# Minibinder design against a Myxococcales CoA pyrophosphatase

The target was CoA pyrophosphatase from a Myxococcales bacterium.

Target sequence: MRNYHRESPVSEAVKATATPAAVLIPIVLYPERLHVLLTRRHEDISYPGQICFPGGRSDPEDLDAIATALREAHEEIDLPPEQVQVLGSLGHYYTQSGFCITPVVGLVTPPFELTPSPGEVVEILEVPLASLTQADSYRISRTDKERGEAFYALEHGNLRLNGPTVCLAMGFYEALAETYHALQR

Starting binder: MSFIMFKENYSPSEEFFLWKLFVVFLEDEKEVIKVAKKQSKKIYKRYGVDDKELKKLIKELEKALGNKKKFFEVKVKIVEVVSKIQKKLE

Co-folded model of the target and the binder:
Amino acid sequence: MRNYHRESPVSEAVKATATPAAVLIPIVLYPERLHVLLTRRHEDISYPGQICFPGGRSDPEDLDAIATALREAHEEIDLPPEQVQVLGSLGHYYTQSGFCITPVVGLVTPPFELTPSPGEVVEILEVPLASLTQADSYRISRTDKERGEAFYALEHGNLRLNGPTVCLAMGFYEALAETYHALQR
Amino acid sequence: MSFIMFKENYSPSEEFFLWKLFVVFLEDEKEVIKVAKKQSKKIYKRYGVDDKELKKLIKELEKALGNKKKFFEVKVKIVEVVSKIQKKLE
């Protein structure tokens, strides 16, 4: 398993102590073009003003990463869990900040009514899924030659992603690409 | 489930996830039909499940070839039926 979107390689010891987290990758089923839901974070919380997938830390009562992703999406954007058809989860993304993020892929069928959680989410974005699945939208924004790391960003039209969000989007794009190659064989 | 990499064998949950992913995200309608037929045959051989609704939807998918809106509607129904089959087998 290659991990193209880590800030740096992480040891098994770091993996063992990472704080569990999950995000929902919520794909909206518009017949003409699939979209994905994203959030813009409030300026008064961590990662202020950044665009990210709905998600957060696991709570002790969450049964699994799927439960975490659905609970956080419900809290942050008022997306009811029953409106999400979960397809499955992608592999873990370990950050140097000590998180283990499990991305959960889910389908959301219109119509729905979403509400940003005051103080947490400023804006809910619906962006075309194609914005995340164009290889030339991803670029290396910075390198750390001492650690042999590349840091990625996504730029597509007005959409700009960096940090953990771009890593998660890149992982989803890679999953689609690997799936396509498996079919050709 | 970790990243989907080159593998000889996939677990049942990985296979259902990959199938649903293929049906939803593939743009080539002929490839979608090919995947749906292959996976329907695999479900029957592997689990003994002969789902009449799935077979009907695959025929509808073939009839909808070239009709983008109808083809999409049938794809979504196929994903729903596949999810129901998966839940019954758990």
């Amino acid at each position: 398993m290659r991990n193209y979107h880590r800030e740096s390689p992480v040891s098994e010891a770091v993996k063992a102590t990472a704080t569990p987290a999950a995000v929902l990758i919520p794909i909206v089923l518009y017949p003409e073009r699939l979209h994905v839901l994203l959030t813009r974070r409030h300026e008064d919380i961590s990662y202020p003003g950044q665009i990210c997938f709905p998600g957060g830390r696991s709570d002790p009562e969450d049964l699994d990463a799927i439960a975490t992703a659905l609970r956080e999406a419900h809290e942050e954007i008022d997306l009811p869990p029953e409106q999400v058809q979960v397809l499955g989860s992608l592999g873990h993304y370990y950050t140097q900040s000590g998180f283990c993020i499990t991305p959960v892929v889910g389908l959301v069928t219109p119509p729905f009514e979403l509400t940003p959680s005051p103080g947490e989410v400023v804006e809910i974005l619906e962006v075309p899924l194609a914005s995340l699945t164009q290889a030339d939208s991803y670029r290396i924004s910075r390198t750390d030659k001492e650690r042999g790391e590349a840091f990625y960003a996504l730029e597509h039209g007005n959409l700009r992603l960096n940090g953990p969000t771009v890593c998660l989007a890149m992982g989803f794009y890679e999953a689609l690409a690997e799936t396509y190659h498996a079919l050709q064989r | 489930m970790s990243f989907i990499m080159f593998k000889e064998n996939y677990s049942p949950s990985e296979e259902f996830f990959l199938w649903k992913l293929f049906v939803v995200f593939l743009e080539d309608e002929k490839e979608v039909i090919k995947v749906a037929k292959k996976q329907s045959k695999k479900i029957y051989k592997r689990y003994g499940v002969d789902d009449k609704e799935l077979k009907k939807l695959i025929k509808e998918l073939e009839k909808a070839l070239g009709n983008k809106k109808k083809f999409f509607e049938v794809k979504v129904k196929i994903v729903e039926v596949v999810s129901k089959i998966q839940k019954k087998l758990e």

All structures and binding outcomes here are predictions drawn from modelled interfaces, not measurements.

## Candidate 1: I4V

Binder I4, in the N-terminal loop, only grazed target M1 and E178. With I4V, the design ranked level with the parent sequence (the best design so far, here the starting binder), which was kept. Valine made no lasting contact, suggesting that the extra carbon of isoleucine had contributed little.

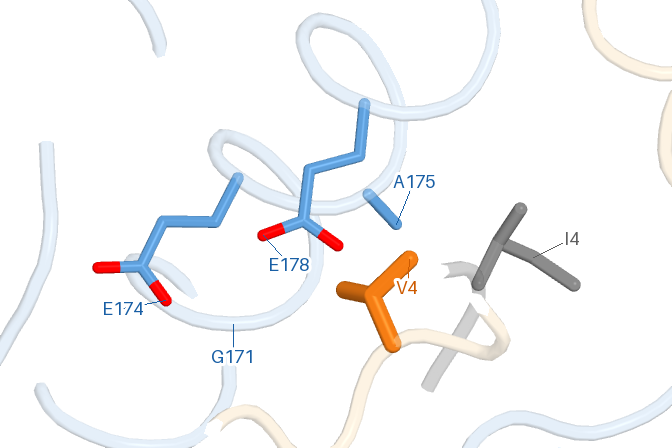
I4V near target G171, E174, A175 and E178, with the old side chain gray, the new one orange and target residues blue. The close-ups each come from a single predicted structure, whose polar contacts are dashed; the description keeps to bonds found in a majority of the models.

## Candidate 2: F17P

In binder helix 1, F17 lay against target L87, G88, L90 and V105. F17P was predicted to be harmful and was dropped. The binder could not be placed reliably, perhaps because proline both removed the aromatic surface and disturbed the helix.

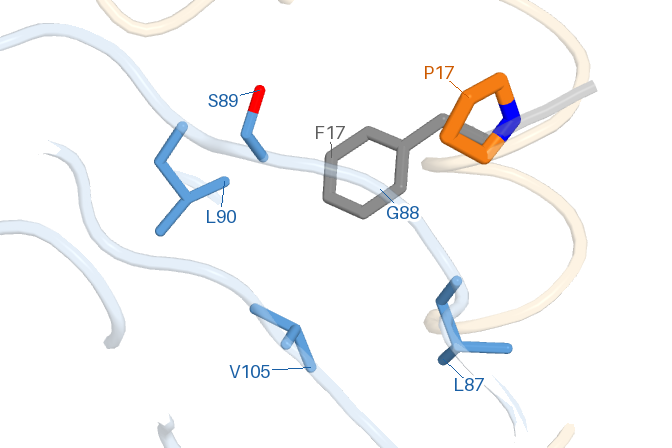
F17P beside target L87, G88, S89, L90 and V105.

## Candidate 3: S2L/F3E/F17I

This candidate replaced binder S2, which had no persistent partner, F3, which touched target M1, and again F17. It scored below the parent sequence and was discarded. No dependable binding mode emerged. The loss of either phenylalanine may have mattered, but the edits could not be separated.

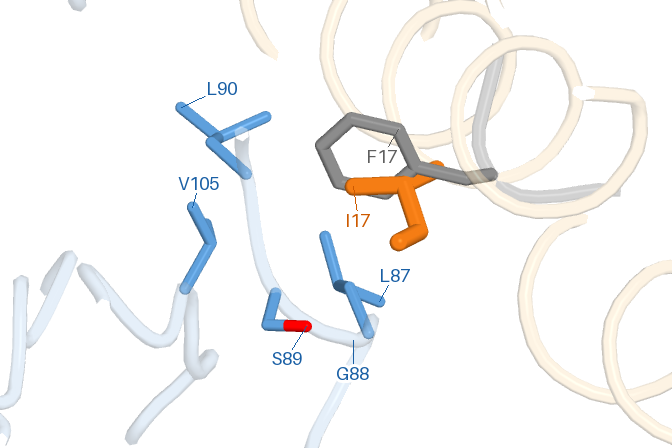
F17I beside target L87, G88, S89, L90 and V105.

## Candidate 4: L18E/K20E/F25W

All these edits fell in binder helix 1. L18 touched target T179, K20 rested on L87, and F25 sat among I27, L34, L129, F172 and L176. The design ranked worse and was rejected. Its placement was uncertain. New negative charges or a ring too large for the hydrophobic pocket could each have contributed.

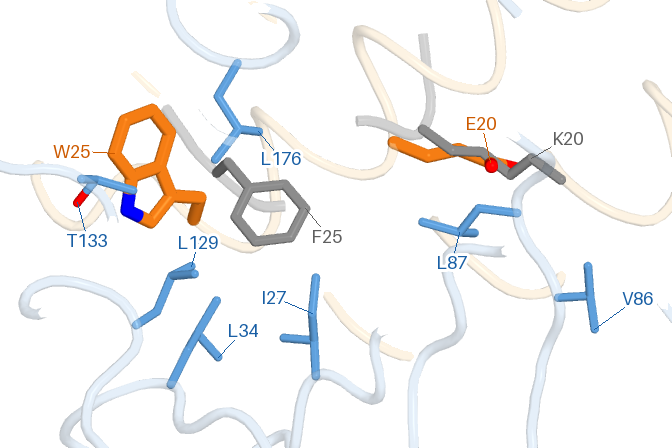
F25W and K20E with target I27, L34, V86, L87, L129, T133 and L176.

## Candidate 5: K20E

Here the only edit was to binder K20, the lysine resting on target L87. The predicted effect was probably negative, so the parent sequence stayed. The binder shifted, E20 hardly reached L87, and contacts with target R185 and Q85 disappeared. The longer aliphatic stem of lysine may have covered the leucine better.

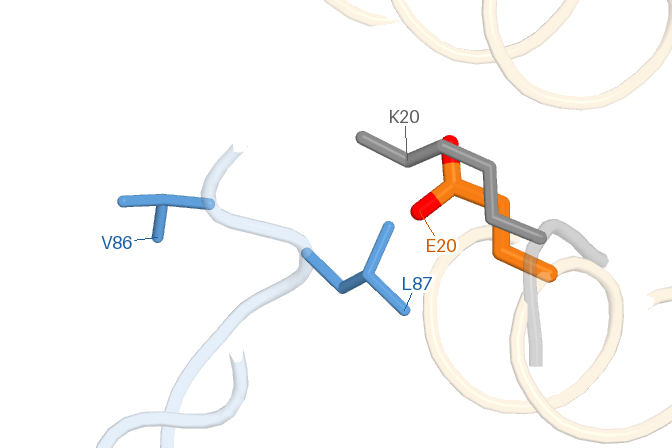
K20E beside target V86 and L87.

## Candidate 6: F72I

Binder F72, in helix 4, spread across target L29, Y30, P31 and L34. The modelled interface improved with F72I, and this became the parent sequence. Isoleucine touched only L29 and P31. Elsewhere, hydrogen bonds formed from binder Y10 to target E178 and from the binder K7 backbone to target R185, while some other contacts lapsed. The smaller side chain may have let the binder settle more comfortably.

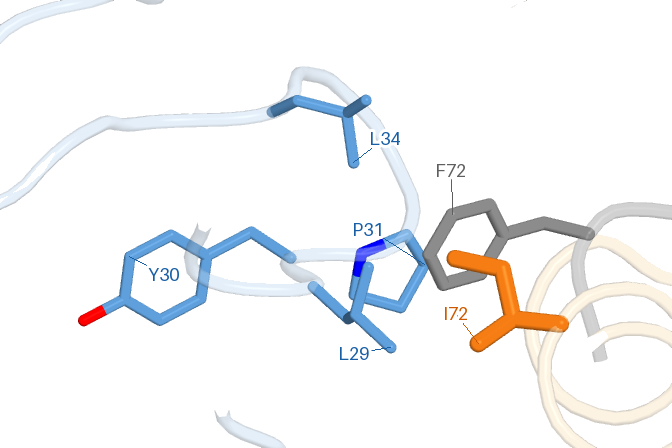
F72I beside target L29, Y30, P31 and L34.

## Candidate 7: Q39H

In binder helix 2, Q39 leaned on target L183. Q39H ranked worse and was not kept. Histidine only brushed L183, and binder Y10 lost its packing against target E178 and A182. A rigid ring may have followed this surface less well than flexible glutamine.

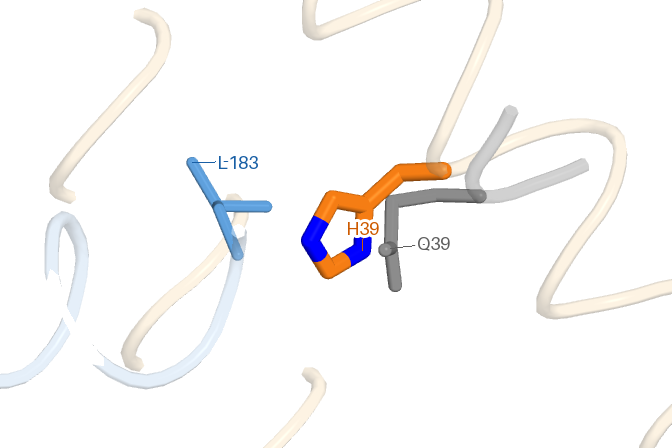
Q39H beside target L183.

## Candidate 8: V76L

The backbone of binder V76, in helix 4, formed a hydrogen bond with target Q85. The modelled interface deteriorated sharply with V76L, which was discarded. Leucine reached target L29, but the Q85 bond vanished, as did the contact between binder K68 and target E32. Its branched end may have pushed the helix out of position, a cost that new contacts near the binder's N-terminus did not offset.

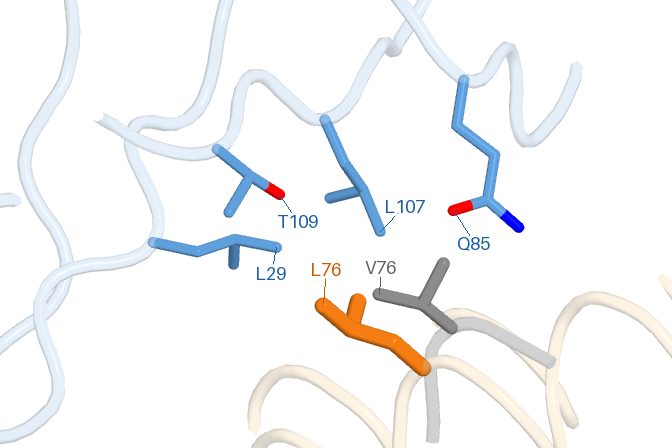
V76L among target L29, Q85, L107 and T109.

## Candidate 9: M5G/L18M/F22Y

Binder M5, in the N-terminal loop, skimmed target R6 and E178. In helix 1, L18 touched target T179, and F22 touched T179 and L183. Together the edits scored above the parent sequence and were all carried forward. G5 had no stable contact, and M18 stayed on T179. Y22 kept the old packing, added target Y180 and formed a hydrogen bond with Q184, although binder V35 and Q39 left target L183. The tyrosine hydroxyl was a plausible source of the gain, but no edit was tested alone.

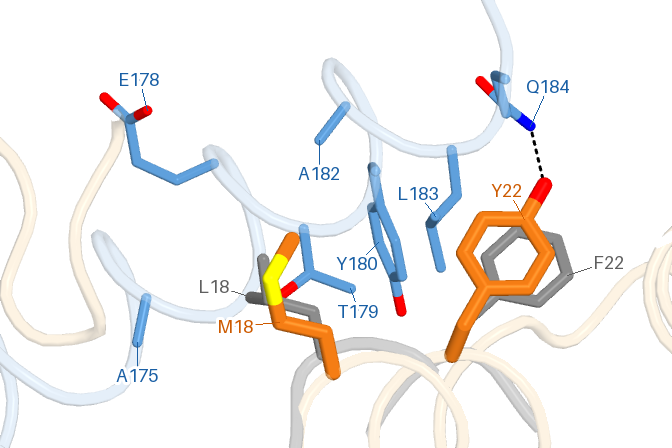
F22Y and L18M along target A175, E178, T179, Y180, A182, L183 and Q184.

## Candidate 10: I72F

Binder I72, which touched target L29, was changed back to phenylalanine. The reversal was predicted to be harmful, so isoleucine stayed. The ring again covered target L29, Y30, P31 and L34, but binder K68 lost target P31 and E32, and the Q85 hydrogen bond broke. As in candidate 6, the bulkier residue seemed to gain local contact at the expense of overall fit.

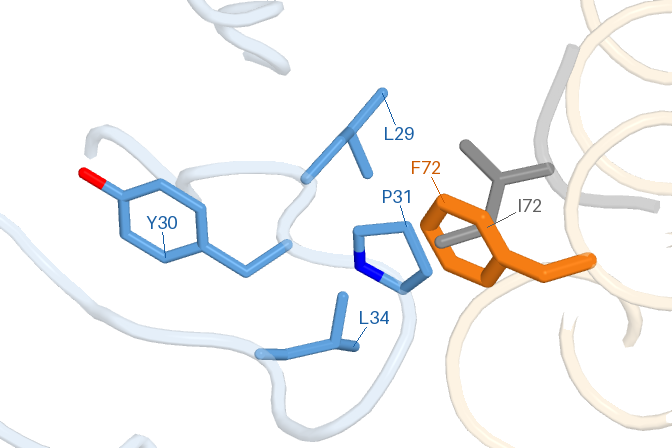
I72F beside target L29, Y30, P31 and L34.

## Candidate 11: F17Y

Binder F17 now lay along target L87, G88, S89 and L90. F17Y scored far below the parent sequence and was rejected. Tyrosine kept that packing and added hydrogen bonds to the backbone of G88 and S89. However, binder V76 lost its bond to target Q85, and binder V79 came away from Q85 and L87. Making room for the hydroxyl may have displaced helix 4.

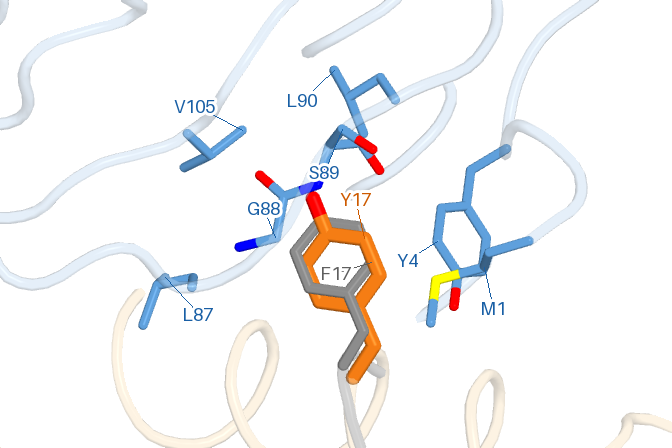
F17Y with target M1, Y4, L87, G88, S89, L90 and V105.

## Candidate 12: V76Q

This edit returned to binder V76, whose backbone bonded to target Q85. V76Q was predicted to be harmless but no better, and valine was retained. Glutamine preserved that bond, touched target L29 and added a hydrogen bond to T109. Since leucine had also reached L29, keeping the Q85 bond may explain why glutamine was tolerated.

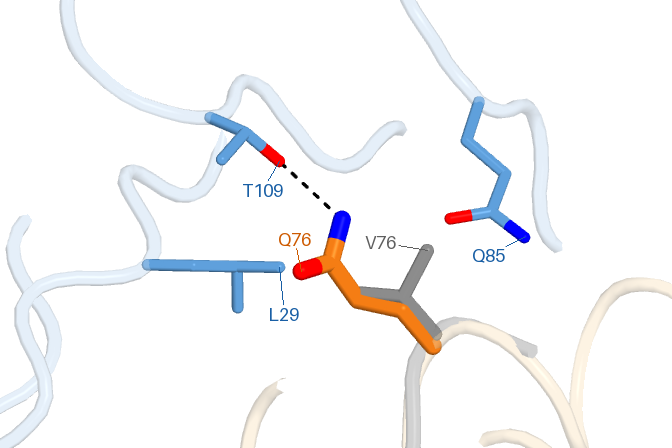
V76Q among target L29, Q85 and T109.

## Candidate 13: M1D/K68H/K69Y

Binder M1 made slight contact with target R2. In helix 4, K68 lay against target P31 and E32, while K69 grazed P31. The combined predicted effect was negative, and none of the edits was kept. Y69 settled on P31, but D1 and H68 found no lasting partners, and binder V79 lost target L87. Removing the lysine beside acidic E32 may have hurt, though that edit was not isolated.

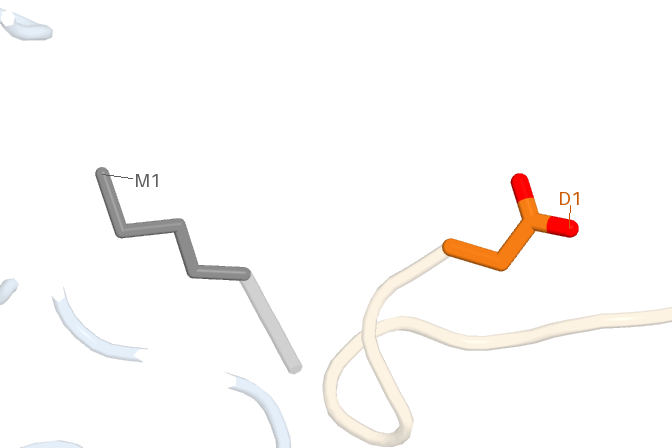
M1D, with the old binder laid onto the new pose and no target residue close enough to draw.

## Candidate 14: L26F

Binder L26, in the loop after helix 1, scarcely reached target Y180. With L26F the design ranked better and became the parent sequence. Phenylalanine rested against target L176 and Y180, while binder M18 gained target A182 and binder V35 regained L183. The larger ring probably filled hydrophobic space that leucine had left open.

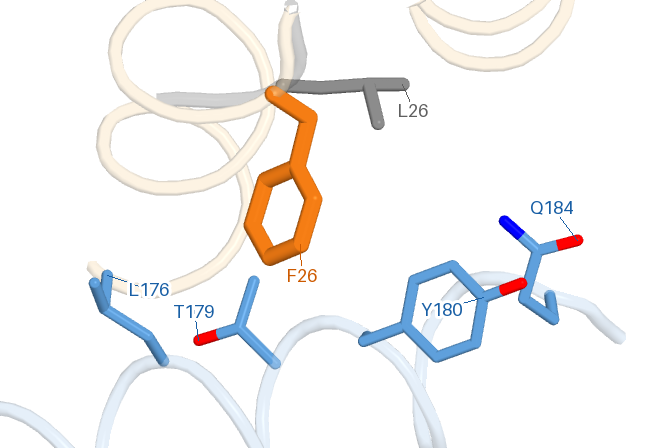
L26F beside target L176, T179, Y180 and Q184.

## Candidate 15: I4L

Binder I4 had no consistent target contact by this stage. The predicted effect of I4L was neutral, leaving the parent sequence unchanged. Leucine also found no partner, and a new salt bridge between binder K68 and target E32 brought no evident benefit. As with valine, the position seemed to matter little.

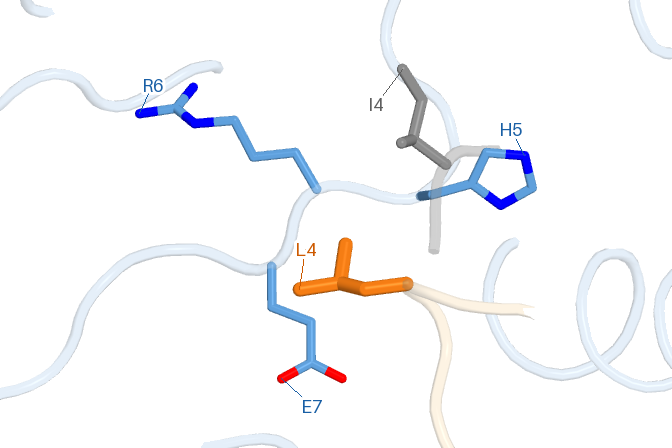
I4L near target H5, R6 and E7, with the old binder laid onto the new pose.

## Final design

The best design was candidate 14, carrying M5G/L18M/F22Y/L26F/F72I. It ranked far better than the starting binder, and its interface was predicted with confidence.

Final binder: MSFIGFKENYSPSEEFFMWKLYVVFFEDEKEVIKVAKKQSKKIYKRYGVDDKELKKLIKELEKALGNKKKFIEVKVKIVEVVSKIQKKLE

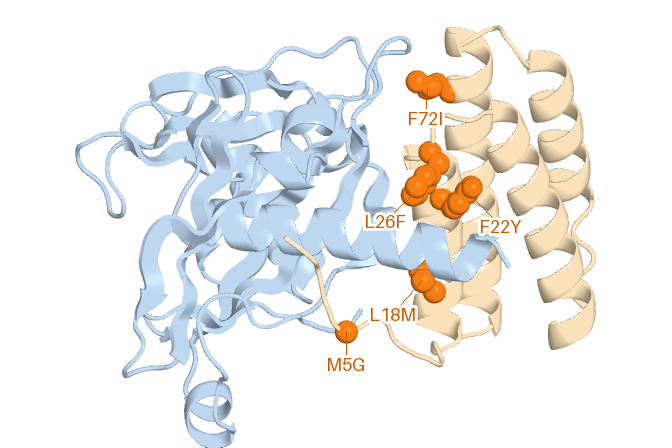
The final complex, with the target pale blue, the binder pale orange and side chains that differ from the start as orange spheres.

## What the target wants

The predictions favored a largely hydrophobic face on binder helix 1. Phenylalanine suited position 17, over target L87 to L90, and lysine probably suited position 20, beside L87. Binder L21, V24 and F25 completed the core, with F25 reaching target I27, L34, V105, L129, F172 and L176, although these positions were never varied alone. Against the target's C-terminal helix, the models preferred phenylalanine at binder position 26 and glutamine over histidine at 39. M18 and Y22 were supported only as part of a combined change.

On binder helix 4, the predictions favored compact isoleucine at 72 and either valine or glutamine at 76, with the backbone bond to target Q85 intact. They argued against proline or tyrosine at 17, phenylalanine at 72, leucine at 76 and probably glutamate at 20. Extra packing or hydrogen bonds at one position were not enough when the rest of the modelled interface loosened.